# Mutating a minibinder against an Actinomycetota HIT domain-containing protein

Target, a HIT domain-containing protein from Actinomycetota (possibly a single domain of it): MPDECLFCRIAVGEIPAEVVRRENGMVAFNDINPQTPVHVLVIPERHVASLAGVEGLTPEERSEMLAFIAAVARDHDLEPAGYRVTTNHGDDARQSVHHLHWHVMGGTRMSDMM

Starting design, a 69-residue minibinder: SPSEEEIKYLLRLLEHLLRKEGIPPDEEFEERMRSLFEKAKNGELTTPEVYDQMYEVFMEMLERARRRR

Predicted complex (target, then binder):
Amino acid sequence: MPDECLFCRIAVGEIPAEVVRRENGMVAFNDINPQTPVHVLVIPERHVASLAGVEGLTPEERSEMLAFIAAVARDHDLEPAGYRVTTNHGDDARQSVHHLHWHVMGGTRMSDMM
Amino acid sequence: SPSEEEIKYLLRLLEHLLRKEGIPPDEEFEERMRSLFEKAKNGELTTPEVYDQMYEVFMEMLERARRRR
Repeated sequence: MPDECLFCRIAVGEIPAEVVRRENGMVAFNDINPQTPVHVLVIPERHVASLAGVEGLTPEERSEMLAFIAAVARDHDLEPAGYRVTTNHGDDARQSVHHLHWHVMGGTRMSDMM
Repeated sequence: SPSEEEIKYLLRLLEHLLRKEGIPPDEEFEERMRSLFEKAKNGELTTPEVYDQMYEVFMEMLERARRRR
């Protein structure tokens, strides 16, 4: 199934993307449809479909993922003003790509969620 | 069959990469991508085949433009 997943191919470099950070089994790249001045996607190299499948990652990968997300926000100087991190599972959340990915967004005042 | 949202994401990604190389997507690129999208919708191509062929179109455009310059 990795060859059927676009984000798996990006993670291993089979399809190029604007990678901004890679370490410890995690990859970050710029979203091509940014909703904020900084809009970075963070994915594990190991394929899990969403947060609902997080048990497919090792405990260490789960810990590295959280640390990596924080590092991406720091790399982009988002800590002083703030940032939003989101991930989607399922149709109600409008999940479009079935590889766990986190949106790290900032660089502007963001609207309320509801 | 292939995810329409993933195909659309890949198309936008490849268009972005062409623009960064100074090669705006032209009518040939758009038509070939539309053809691949339709084949994916009709079940004529598997997901790996669609991704591979879209990337091949991208590489052809890139190589052709670089040789002409």

The site combined a helical stretch of the target (D3, E4, L6, F7, R9, I10) with loops carrying I15 to E18, D31 to N33 and S96 to H98. Along binder helix 1, E5, E6, Y9, L10, R12, L13, H16, L17 and K20 touched the target. Helix 3 added T47, P48, Y51, D52 and Y55.

All structures and outcomes here reflect how a model saw the interface, and none was measured in a lab. Each mutant was built on and compared with the working design, the best one up to that point.

## L13V and Y55L

This mutant underperformed in silico. Binder V13 still packed against target I32, while on helix 3, L55 touched target I15 in place of P16. Binder Y51 picked up target E4 as T47 lost it. Both side chains had shrunk, possibly loosening the fit, but their effects could not be separated.

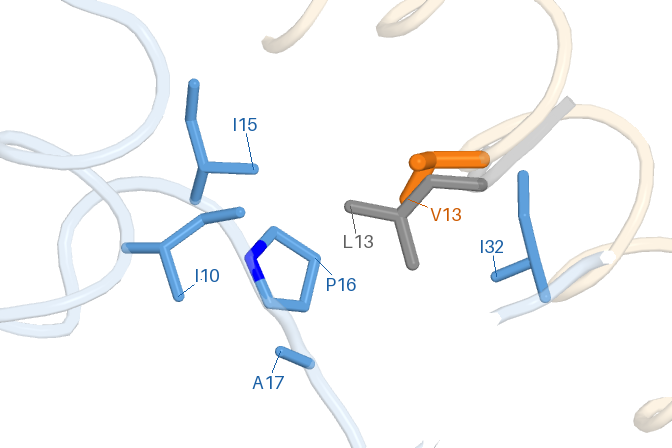
L13V near target I15, P16 and I32, with the old side chain gray, the new one orange and target residues blue. Only one of the repeated predictions is pictured each time, with dashes for its possible hydrogen bonds; the discussion ignores those that don't recur across predictions.

## E5T and Y51N

E5T with Y51N was predicted to diminish binding severely, and the model could not place the binder with confidence. Binder E5 had rested on target S96, and Y51 on target L6 and R9. A short, polar asparagine would cover those side chains poorly, although E5T may also have contributed.

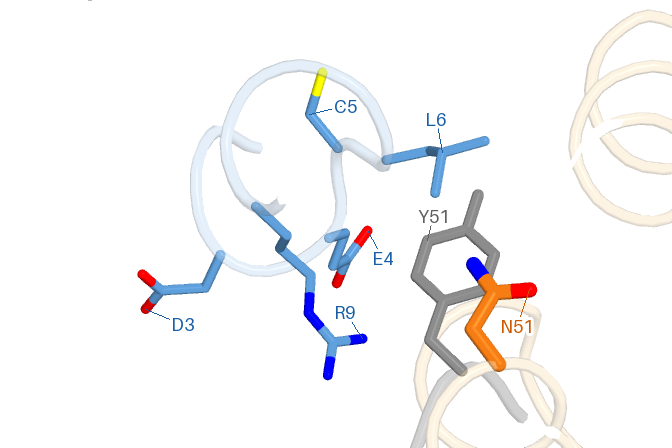
Y51N with target E4, L6 and R9.

## Y9M and R12L

Y9M with R12L came out level in the prediction. Binder M9 kept the tyrosine's packing on target L6 and F7 but exchanged I32 for V97. Binder L12 only grazed target I32 and N33, whereas the arginine had packed on I32. Binder Y51 gained packing and a backbone hydrogen bond at target E4, perhaps offsetting the losses. The working design stayed unchanged.

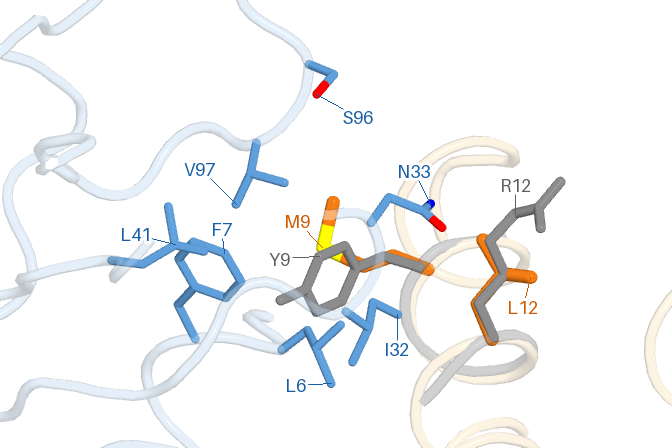
Y9M and R12L among target L6, F7, I32, N33 and V97.

## Y51A and D52E

This mutant was expected to be a much weaker binder and had no reliable pose. Alanine removed the ring that lay on target L6 and R9. Glutamate kept the charge of binder D52, but its extra length may have disturbed the salt bridge to target R9. Loss of hydrophobic bulk at position 51 was the feature shared with the Y51N mutant.

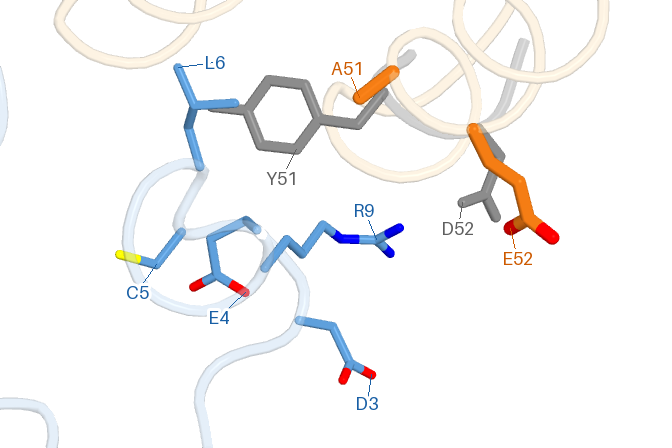
Y51A and D52E beside target L6 and R9.

## Y9F and Y55W

The prediction put Y9F with Y55W behind the working design. Without its hydroxyl, binder F9 stayed on target L6 and F7 but touched L41 instead of I32. The larger W55 found nothing beyond target P16, which tyrosine already reached. These modest shifts did not clearly explain the decline.

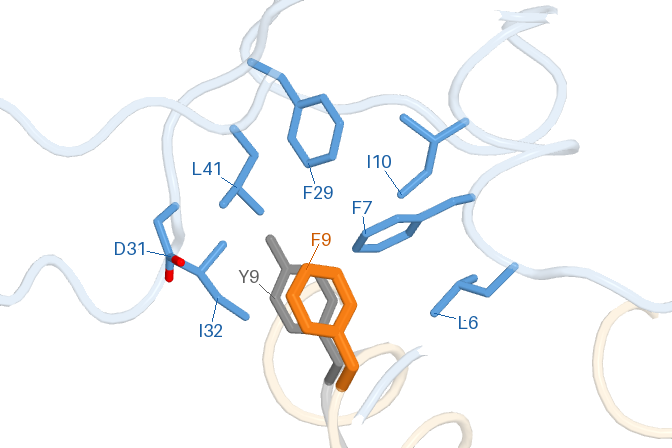
Y9F with target L6, F7, I32 and L41.

## E6Q and L13Y

E6Q with L13Y underperformed badly in silico. Binder Q6 added a hydrogen bond to the backbone of target E4, though it left V97. Y13 extended past target I32 to A17 and the E18 backbone, and binder Y51 also gained E4. However, binder E5 lost target S96, and R12 lost target I32. The bulky tyrosine may have nudged helix 1 out of position.

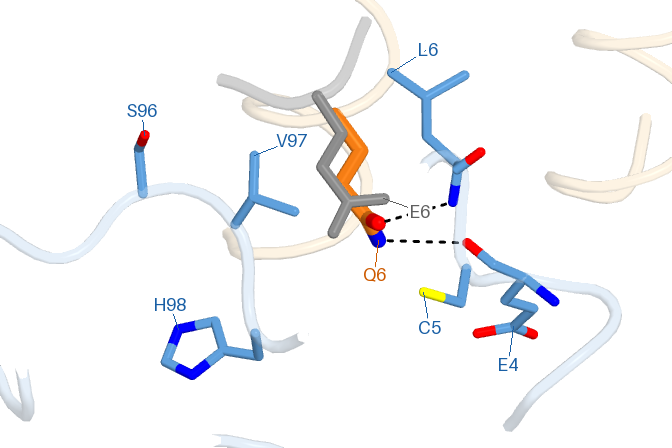
E6Q near target E4, L6 and V97.

## R12W and L13V

These mutations were predicted to cut binding sharply, leaving no trustworthy pose. Binder R12 and L13 had both leaned on target I32. A rigid indole beside a shorter, branched valine may have fitted that residue poorly.

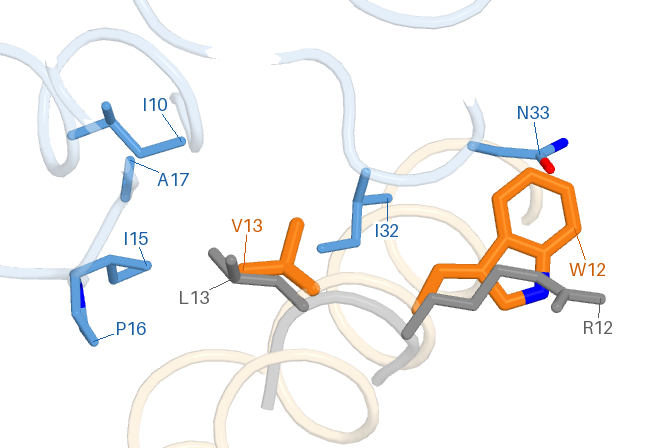
L13V and R12W beside target I32 and N33.

## R12Y and H16F

R12Y with H16F fell far behind in the prediction. Both new rings packed on target I32, and F16 still touched target E18, but phenylalanine could not make the histidine's hydrogen bond to that carboxylate. Binder E6 also lost its packing on target L6. Replacing a polar partner of E18 with a nonpolar one was a plausible cost.

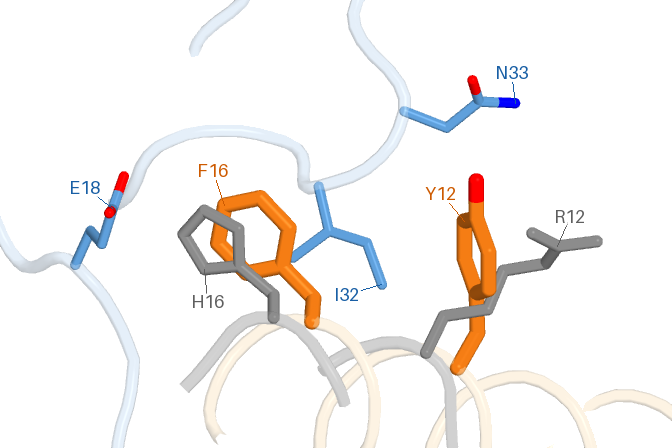
H16F and R12Y with target E18, I32 and N33.

## P2N and E5N

This mutant outperformed the working design in silico and took its place. Binder P2 had made no lasting contact, whereas N2 packed on target H98 and hydrogen-bonded to it. N5 only brushed target S96, where E5 had packed. Binder Y51 again gained packing and a backbone hydrogen bond at target E4. The new polar attachment at the start of helix 1 seemed the likeliest benefit, though neither mutation was tested alone.

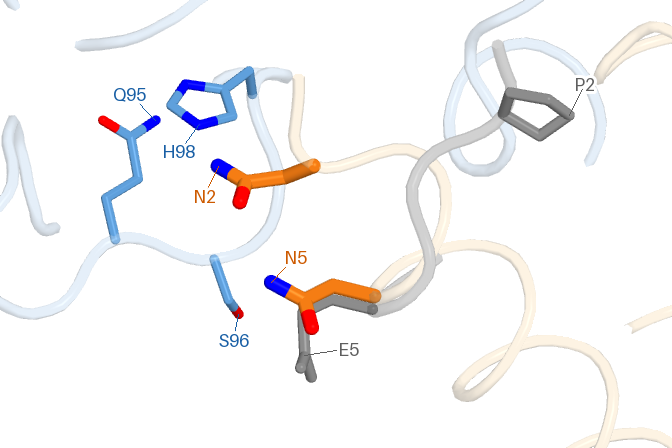
P2N and E5N near target S96 and H98, with the old binder overlaid on the new pose.

## E6Q and Y55L

E6Q with Y55L was predicted to boost binding, and both were carried forward. Binder Q6 kept the packing and backbone hydrogen bond at target L6 and added a bond to the E4 backbone. Unlike glutamate, its amide can donate to a carbonyl, and it brings no negative charge near acidic E4. Binder L55 packed on target P16, as tyrosine had.

Each mutation had earlier lost ground when paired with a change at binder L13. That cast suspicion on the L13 changes, although the working design had also changed since.

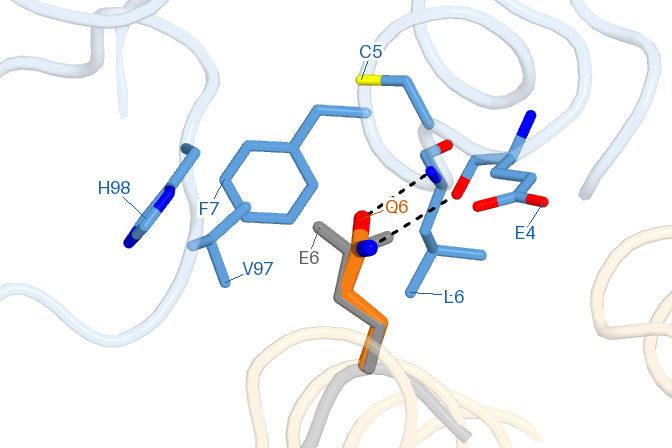
E6Q beside target E4, C5, L6 and V97.

## L13M and H16I

The model expected a far weaker binder from L13M with H16I. Binder M13 reached target I10 and A17 as well as I32. Binder I16 stayed on target I32 but lost the hydrogen bond to E18. As with H16F, nonpolar packing apparently did not make up for that bond, though the methionine could have shared the blame.

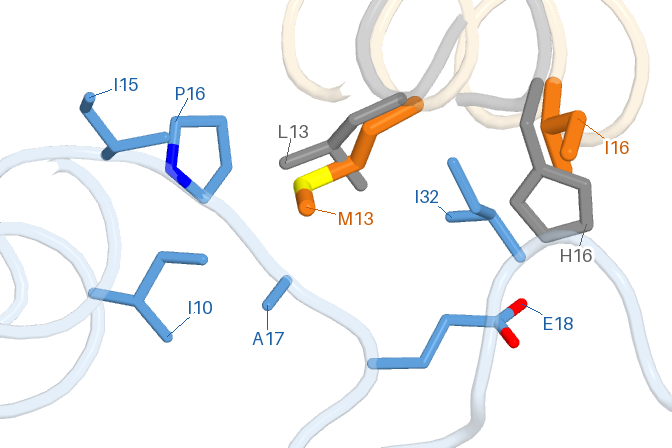
L13M and H16I among target I10, A17, E18 and I32.

## L10R and Y51D

This pair underperformed by a wide margin in silico, with no dependable pose. Binder L10 had packed on target L6 and I15, and Y51 on target E4, L6 and R9. Both mutations put charge against a largely nonpolar patch, and D51 may also have been repelled by target E4.

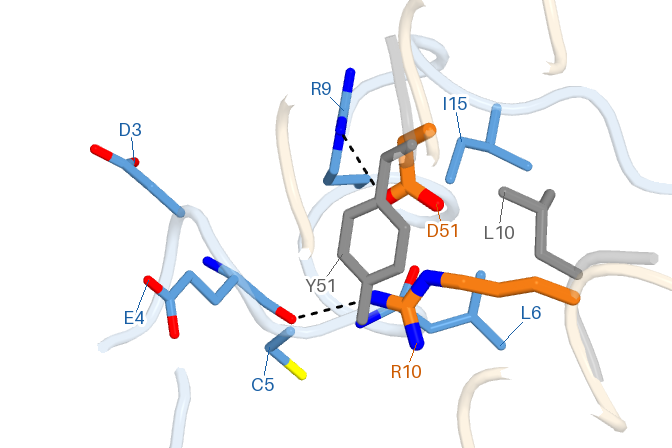
Y51D and L10R with target E4, L6, R9 and I15.

## L14F and Y51L

L14F with Y51L came out ahead in the prediction and became the working design. Binder L14 had no stable contact, but the larger F14 reached target I15 and P16, while binder L55 lost P16. L51 kept only the packing on target R9, giving up E4 and L6. Meanwhile, binder N2 gained a hydrogen bond to the target H98 backbone, and N5 settled on target S96 and bonded to its backbone.

Unlike asparagine, alanine or aspartate, leucine preserved a sizeable hydrophobic side chain at position 51. That may have been enough, with F14 plausibly supplying the gain.

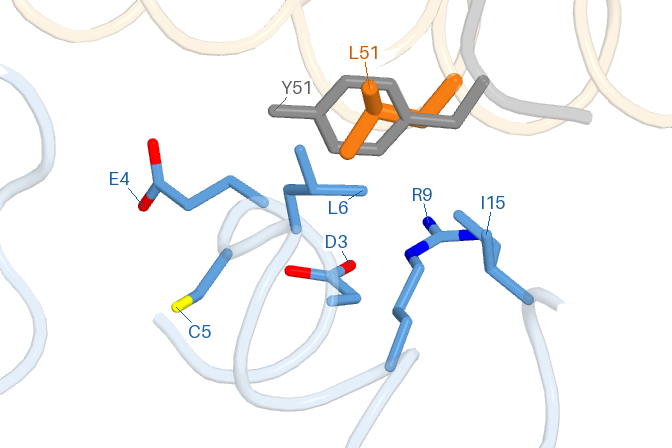
Y51L near target E4, L6 and R9.

## E56R and R64E

These charge reversals left predicted binding essentially unchanged and were not kept. Neither helix 3 position held a steady target contact before or after. Binder P48 lost its backbone hydrogen bond to target R9, with no evident cost.

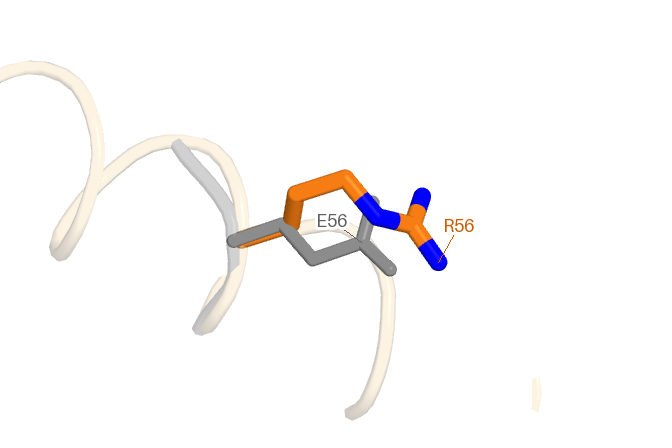
E56R, with no target residue close enough to be drawn.

## L10T and P48A

In silico, L10T with P48A roughly matched the working design, which was retained. The smaller binder T10 held on to target L6 but no longer reached I15. A48 reproduced the proline's packing on target D3 and E4 and its backbone hydrogen bond to R9. Binder L51 gained target L6, possibly compensating for the shorter threonine.

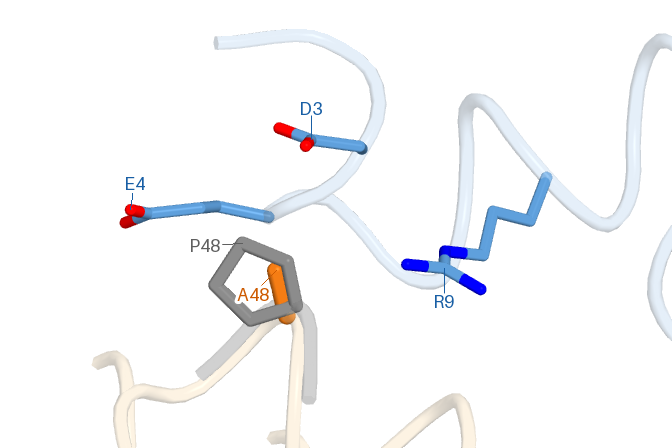
P48A with target D3, E4 and R9.

## Q6R and R12E

Q6R with R12E was predicted to diminish binding greatly. Binder R6 formed a salt bridge with target E4, but lost the glutamine's backbone hydrogen bonds to E4 and L6 and its packing on C5 and V97. Binder E12 kept a hydrogen bond to target N33 but left I32. Although binder L51 gained target L6, N2 and N5 lost their backbone bonds to target H98 and S96. The long arginine may have dislodged the start of helix 1.

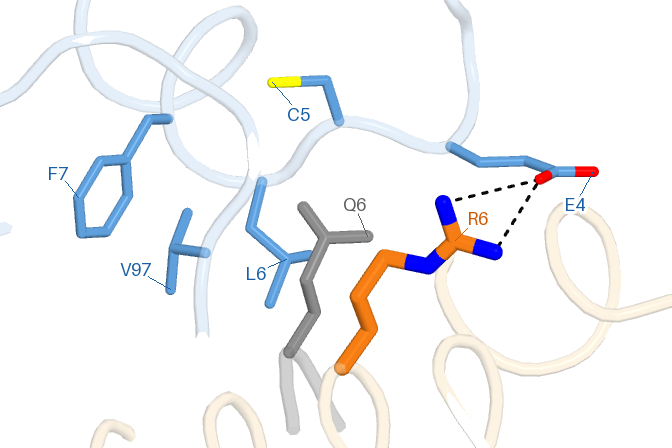
Q6R beside target E4, C5, L6 and V97.

## The final design

The best design overall came from the L14F and Y51L mutant: SNSENQIKYLLRLFEHLLRKEGIPPDEEFEERMRSLFEKAKNGELTTPEVLDQMLEVFMEMLERARRRR

It carried P2N, E5N, E6Q, L14F, Y51L and Y55L. It far outperformed the starting design in silico, and its interface was modelled with confidence.

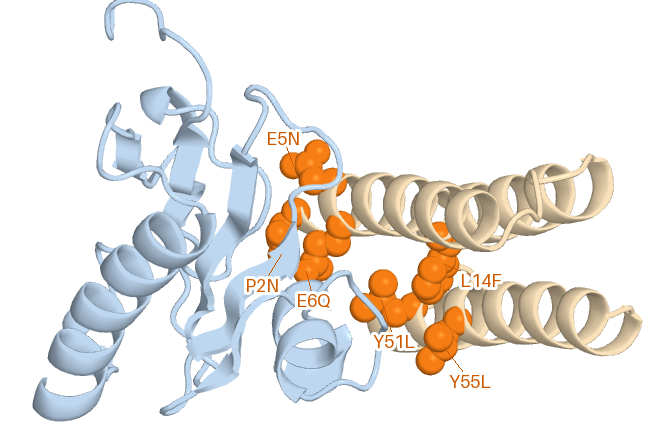
The whole final complex, with the target pale blue, the binder pale orange and side chains that differ from the start as orange spheres.

## What this target wants from a binder

Because mutations came in pairs, these preferences were inferred. The predictions favored neutral amides at the start of binder helix 1: N2, N5 and Q6, hydrogen-bonding to the target backbone at H98, S96, and E4 and L6, respectively.

In the middle, they favored hydrophobic cover. Binder Y9 and L10 lay over target L6, F7, I15 and I32, while L13, F14, L17 and F58 covered target I15 to A17. Polar partners lined the edges, with binder R12 at target N33, and H16 and K20 at target E18. On helix 3, the predictions favored a sizeable hydrophobic residue at 51 and an aspartate at 52, both against target R9.

Paired changes to M9 and L12, or to T10 and A48, were tolerated, as were charge reversals at 56 and 64. The changes to avoid were those seen only in mutants predicted to be weaker, chiefly small or polar residues at 51, nonpolar residues at 16, the tested replacements of L13, aromatic or acidic residues at 12, and arginine at 6 or 10.